# A minibinder against an Asp23/Gls24 family stress response protein

A helical phenylalanine, flanked by glycine and alanine, marked the binding site on the Asp23/Gls24 family envelope stress response protein of a Candidatus Acetothermia bacterium. Nearby lay another helix, two strands and a loop bearing a second phenylalanine. All structures and outcomes here were computed, not measured in a laboratory.

Target sequence: MAEARVEVQLPFGRLVLRPEVLAAIVGKTVDQIEGVKLWHPKGFMGVLGGESGVELDFPEPGVISVNVKIAVMYGYPVHEVAQGVQQAVREALEGFAGVRAKEVNVYVQEVFLPELELEGGEDAAE

Starting binder: MSEEELRERLRRAIEELEAMGGPPAYFEFTIDDGGDGPDPERRREALRLAIEFLERLLRFLNS

In the 63-residue binder, helix 2 laid F53, R56, L57 and F60 against that helical phenylalanine, target F96. Binder strand 1 met target L15, L17 and R18, while a binder loop touched target F12. Each variant was built on, and compared with, the best design so far, called the template.

## 1. D32Y

The verdict on D32Y was essentially unchanged predicted binding. The loop aspartate had only grazed target F12, G13 and R14. Tyrosine packed against them and hydrogen-bonded to R14 and the F12 backbone, while binder F60 lost touch with target T29. The added contacts brought no net benefit, and D32 stayed.

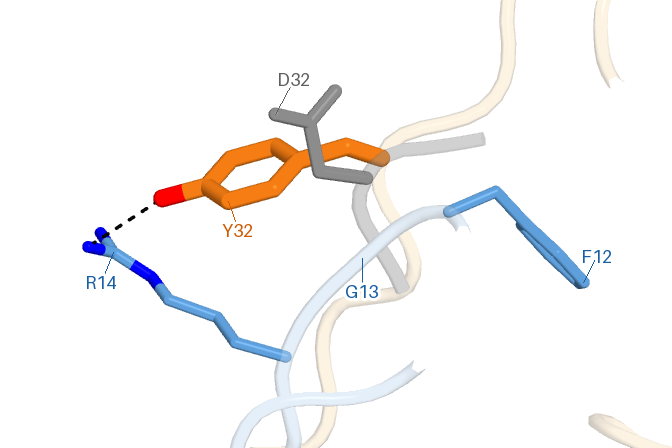
D32Y beside target F12, G13 and R14, with the old side chain gray, the new one orange and target residues blue. These views use one predicted model apiece and draw its polar contacts as dashes; only those that persist from model to model count as bonds in the text.

## 2. F60K

In predicted binding, the F60K variant was impaired. On helix 2, the phenylalanine had spanned target I25, K28, T29, Q32 and F96. The lysine variant could not be placed reliably, probably because a flexible, charged chain was a poor substitute for a broad nonpolar ring.

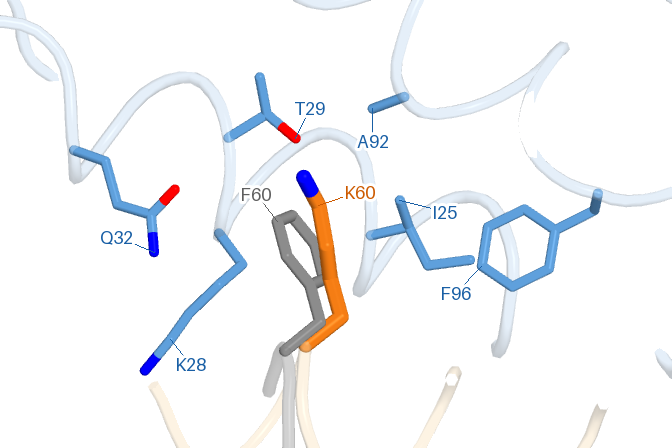
F60K with target I25, K28, T29, Q32, A92 and F96.

## 3. R56H

Carrying R56H, the binder was expected to bind much as before. Histidine preserved this helix 2 position's packing on target F96 but gave up the hydrogen bond to the target G95 backbone. Binder Y26 also left target E20. Neither loss seemed important, and the template stood.

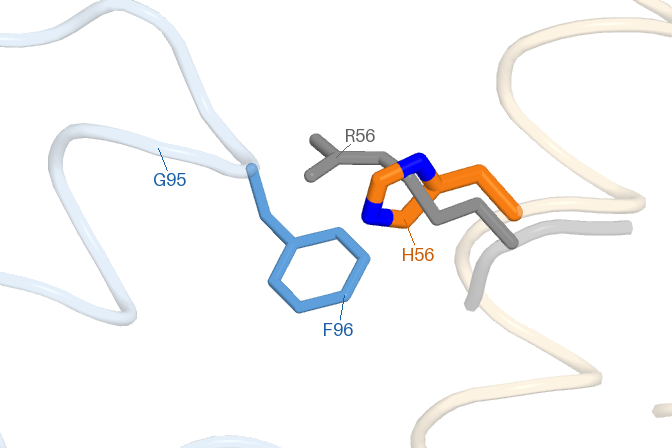
R56H with target G95 and F96.

## 4. G21V

Introduced into helix 1, G21V improved the predicted affinity. Glycine had made no steady contact, and valine only brushed target E20 and A24. Binder Y26 moved from target E20 to R18, against which binder E28 stopped packing. These small shifts did not clearly explain the gain, although replacing glycine may have restrained the backbone. This variant became the template.

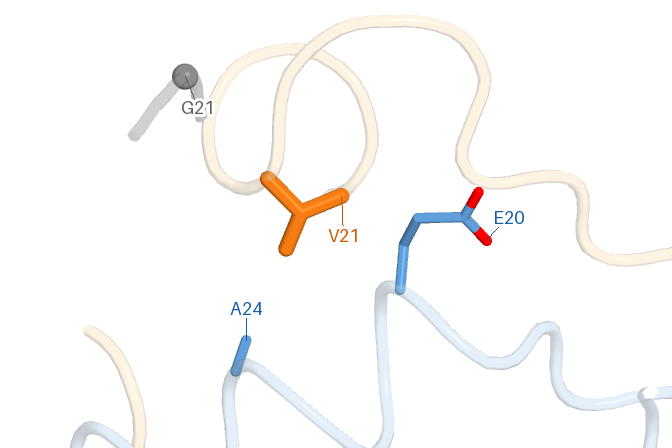
G21V near target E20 and A24, with the old binder laid onto the new pose.

## 5. F29R

The verdict on F29R was sharply reduced predicted binding. The strand 1 phenylalanine had rested on target L10 and L15, and with arginine no dependable binding mode emerged. A charge probably fitted badly among these leucines, or against the binder's own core.

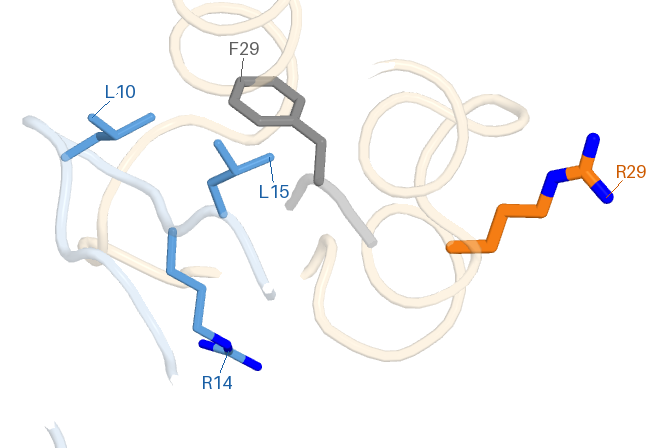
F29R with target L10, R14 and L15, the variant laid onto the earlier design's pose.

## 6. A25E

As modelled, binding of the A25E variant was impaired. At this strand 1 position, alanine and glutamate alike barely reached target R18, and no salt bridge formed despite the opposite charges. The contacts left the decline unexplained.

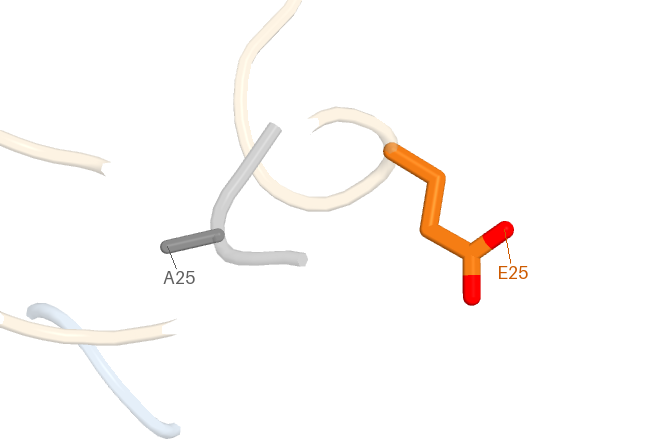
A25E, with the old binder laid onto the new pose and no target residue close enough to be drawn.

## 7. T30V

With T30V, the binder was predicted to bind about as readily as before. Valine retained this loop residue's backbone hydrogen bond with target R14 and added packing against it, while the backbone of binder P24 bonded to target R18. The similarly shaped side chains appeared interchangeable in this template, and T30 stayed.

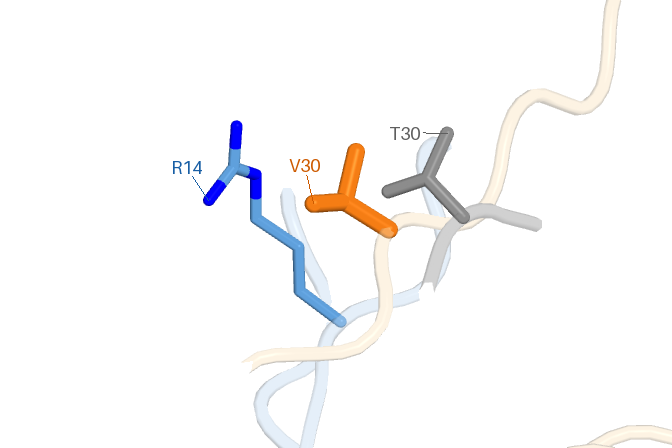
T30V beside target R14.

## 8. F60V

Placed in helix 2, F60V compromised the computed affinity. The ring had covered target I25, K28, T29 and F96, whereas the valine variant found no convincing position. Nonpolar character alone seemed insufficient, since valine lacked the reach to cover that surface.

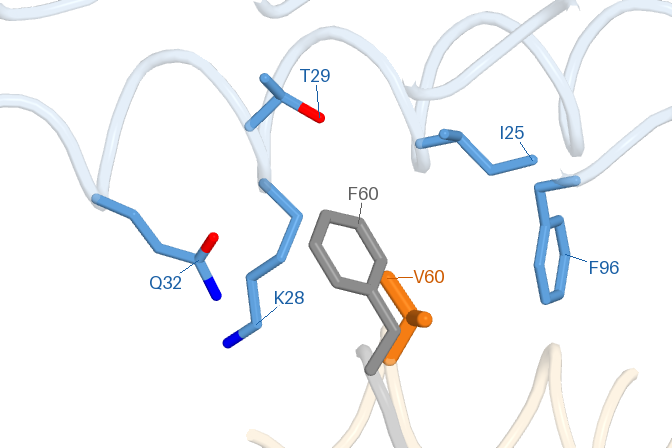
F60V with target I25, K28, T29, Q32 and F96.

## 9. L61Y

The verdict on L61Y was reduced predicted binding. Near the end of helix 2, leucine had packed on target A24. With tyrosine the complex became uncertain, perhaps because the larger, rigid ring fitted poorly against the target helix.

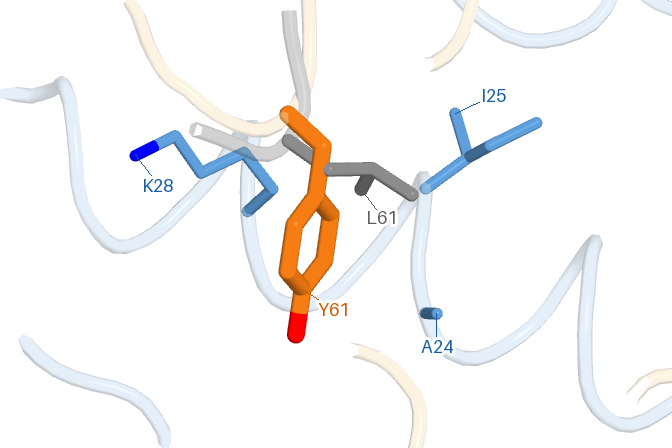
L61Y with target A24, I25 and K28.

## 10. L61A

The L61A variant was likewise impaired in predicted binding, and it too lacked a reliable placement. Alanine was presumably too short to reproduce leucine's contact with target A24. Together with the tyrosine result, this suggested a preference for a medium-sized aliphatic side chain.

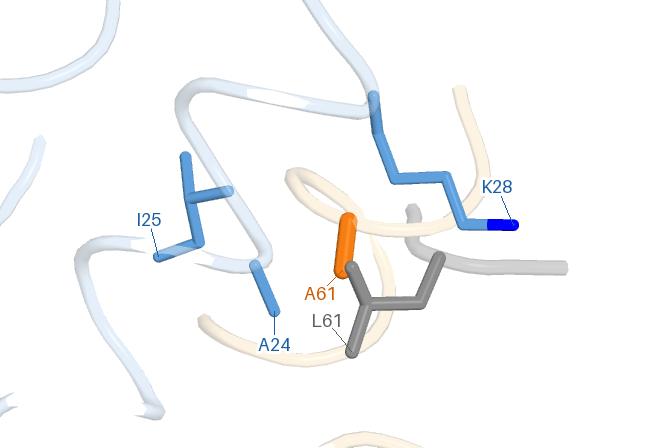
L61A with target A24, I25 and K28.

## 11. R42I and F60N

Bearing both R42I and F60N in helix 2, the binder was expected to bind far less readily. R42 had packed on target F12, and F60 on the patch around target I25 and F96. No trustworthy arrangement remained. Losing the ring matched the earlier declines at position 60, but the effects of the two substitutions could not be separated.

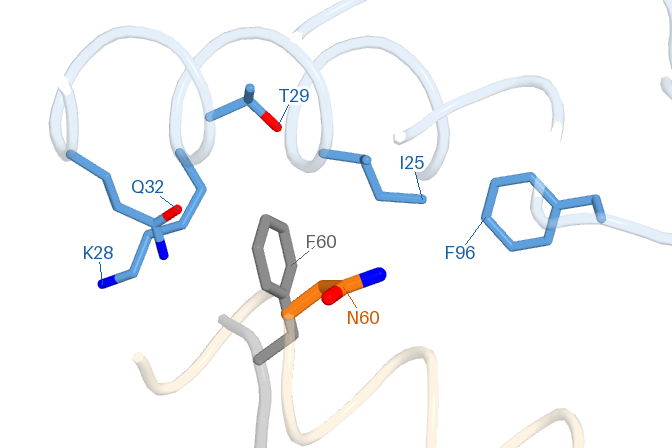
F60N with target I25, K28, T29, Q32 and F96.

## 12. R56P

Introduced into helix 2, R56P roughly conserved the predicted affinity, despite proline's tendency to disrupt helices. Packing on target F96 dwindled to a light touch. Binder E28 gained a salt bridge with target R14, and binder F29 left target L15. As with histidine, the arginine appeared dispensable, though the template retained it.

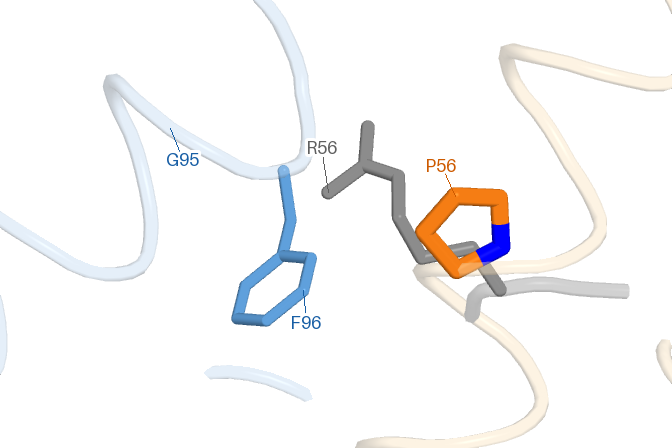
R56P with target G95 and F96.

## 13. P24A

The verdict on P24A was greatly improved predicted binding. The loop proline had made no steady contact, whereas alanine formed a backbone hydrogen bond with target R18. Unlike proline, alanine has an amide hydrogen to donate and allows more backbone freedom, either of which may have helped.

The neighbouring strand shifted, with binder Y26 replacing E28 as the backbone partner of target V16. Y26 stopped packing on target R18 and bonded to target R5, the binder P23 backbone bonded to R18, and binder F27 left target L17. This variant became the template.

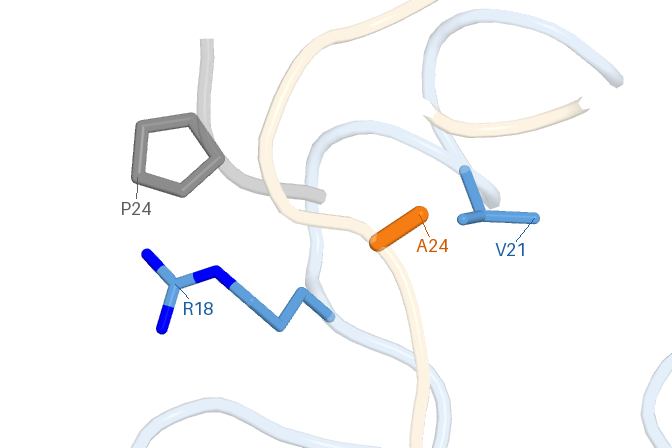
P24A with target R18 and V21, the old binder laid onto the new pose.

## 14. L57W

In predicted binding, the L57W variant was severely impaired. The helix 2 leucine had packed on target I25 and F96. Tryptophan left I25, reached target V8, L15 and L17, and both packed on F96 and bonded to its backbone. Binder F53 meanwhile lost target L15, L17 and F96 and moved to L10. The bulky indole apparently displaced a well-seated neighbour, a cost its own contacts did not repay.

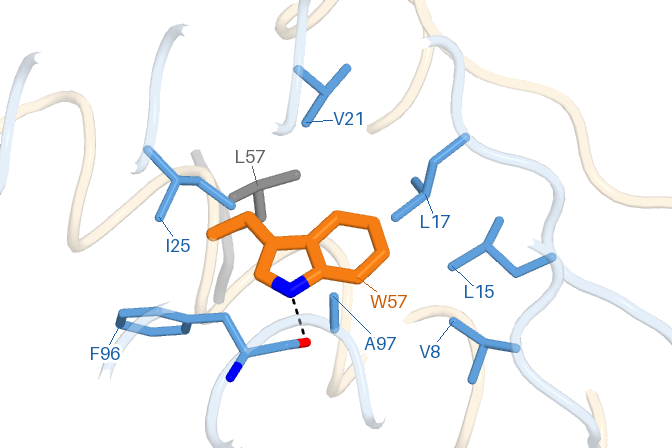
L57W among target V8, L15, L17, V21, I25, F96 and A97.

## 15. Y26E and L57I

With Y26E and L57I together, the binder was predicted to bind more readily. On strand 1, glutamate kept the backbone pairing with target V16 but lost tyrosine's packing there and its bond to target R5. On helix 2, isoleucine held target I25 and F96 and added target V21.

Binder F53 gained target A97, and F60 gained target T29 and Q32, while binder L17, P23 and L49 lost contacts. Closer packing around helix 2 was a plausible cause, but neither substitution was tested alone. Both entered the template.

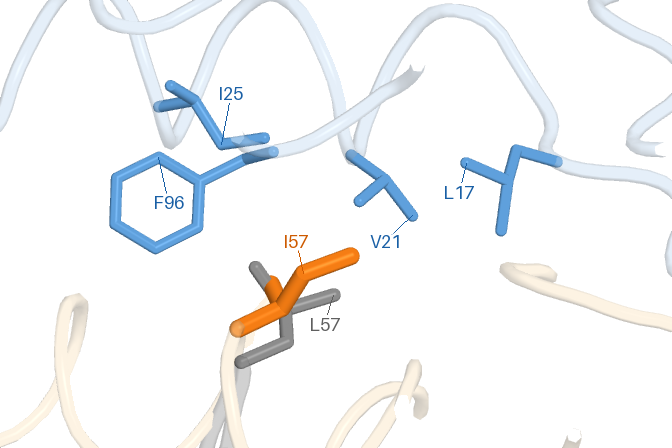
L57I with target L17, V21, I25 and F96.

## 16. E26D and F29E

Introduced together into strand 1, E26D and F29E badly compromised the computed affinity. E26 had paired with the backbone of target V16, while F29 by now only skimmed target F12 and G13. The variant had no well-defined binding mode. Aspartate suits strands poorly, and a charge at position 29 might have disturbed the binder's fold, but the individual effects remained unresolved.

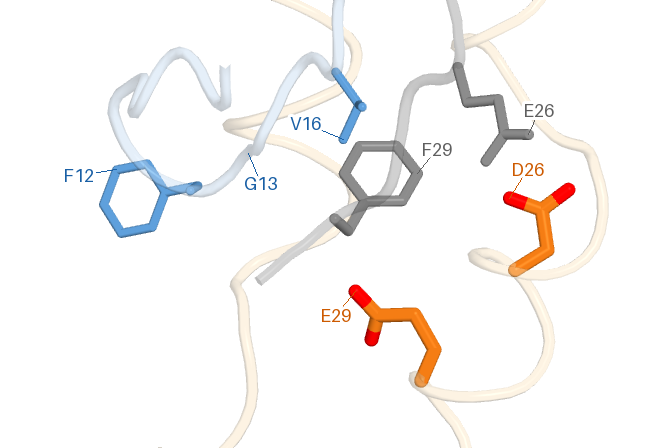
E26D and F29E with target F12, G13 and V16, the variant laid onto the earlier design's pose.

## 17. A46Y

The verdict on A46Y was greatly reduced predicted binding. Like the helix 2 alanine, tyrosine packed on target F12. However, binder R42 lost target F12, L49 lost target P11, and T30 lost its hydrogen bond to the target G13 backbone. Binder V21 gained contact with target V21, but the larger ring seemed to have pushed the target loop away from its other partners.

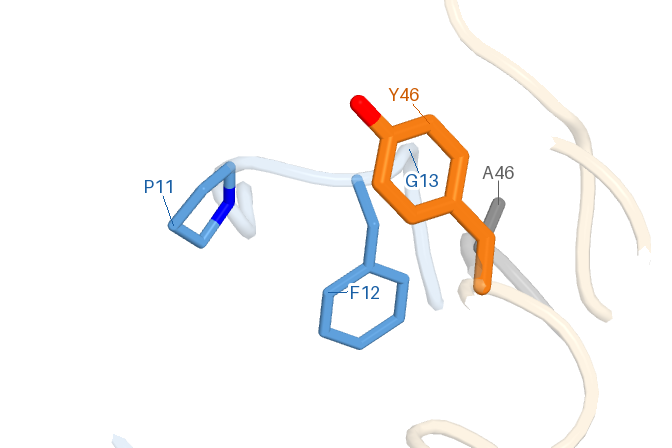
A46Y with target P11, F12 and G13.

## What the predictions favored

The best design was variant 15, which combined G21V, P24A, Y26E and L57I. Its interface was modelled with confidence, and its predicted binding was far better than that of the starting binder.

Final binder: MSEEELRERLRRAIEELEAMVGPAAEFEFTIDDGGDGPDPERRREALRLAIEFLERILRFLNS

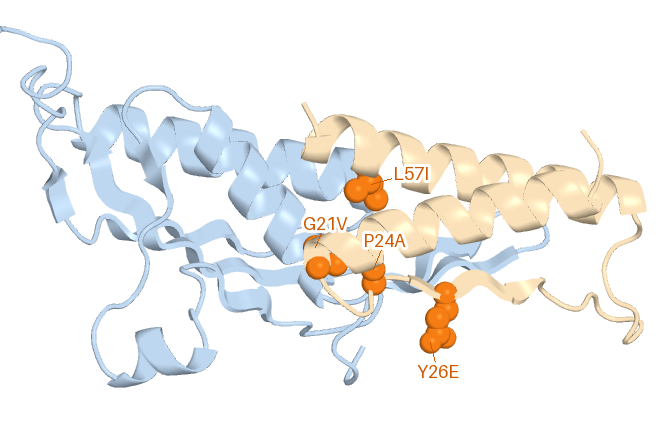
The final complex, with the target pale blue, the binder pale orange and the side chains that differ from the start as orange spheres.

The predictions favored a closely fitted nonpolar face on helix 2, set against target I25, F96 and their neighbours. That meant a broad ring at binder position 60, medium-sized aliphatic residues at 57 and 61, and room for F53 to reach target L15 and F96. Position 56 was permissive.

Along the target strand, they favored backbone pairing, with binder A24, E26, E28 and T30 meeting target R18, V16, R14 and F12, respectively. Alanine was preferred to proline at binder position 24, and valine to glycine at 21. Target F12 was best accommodated by a small side chain at binder position 46, alongside P38 and R42.

The changes to avoid were a charged or smaller residue at binder position 60, a charge at 29, glutamate at 25, alanine at 61, and bulky rings at 46, 57 or 61. Added contacts were no guarantee of better predicted binding, especially when they displaced existing ones.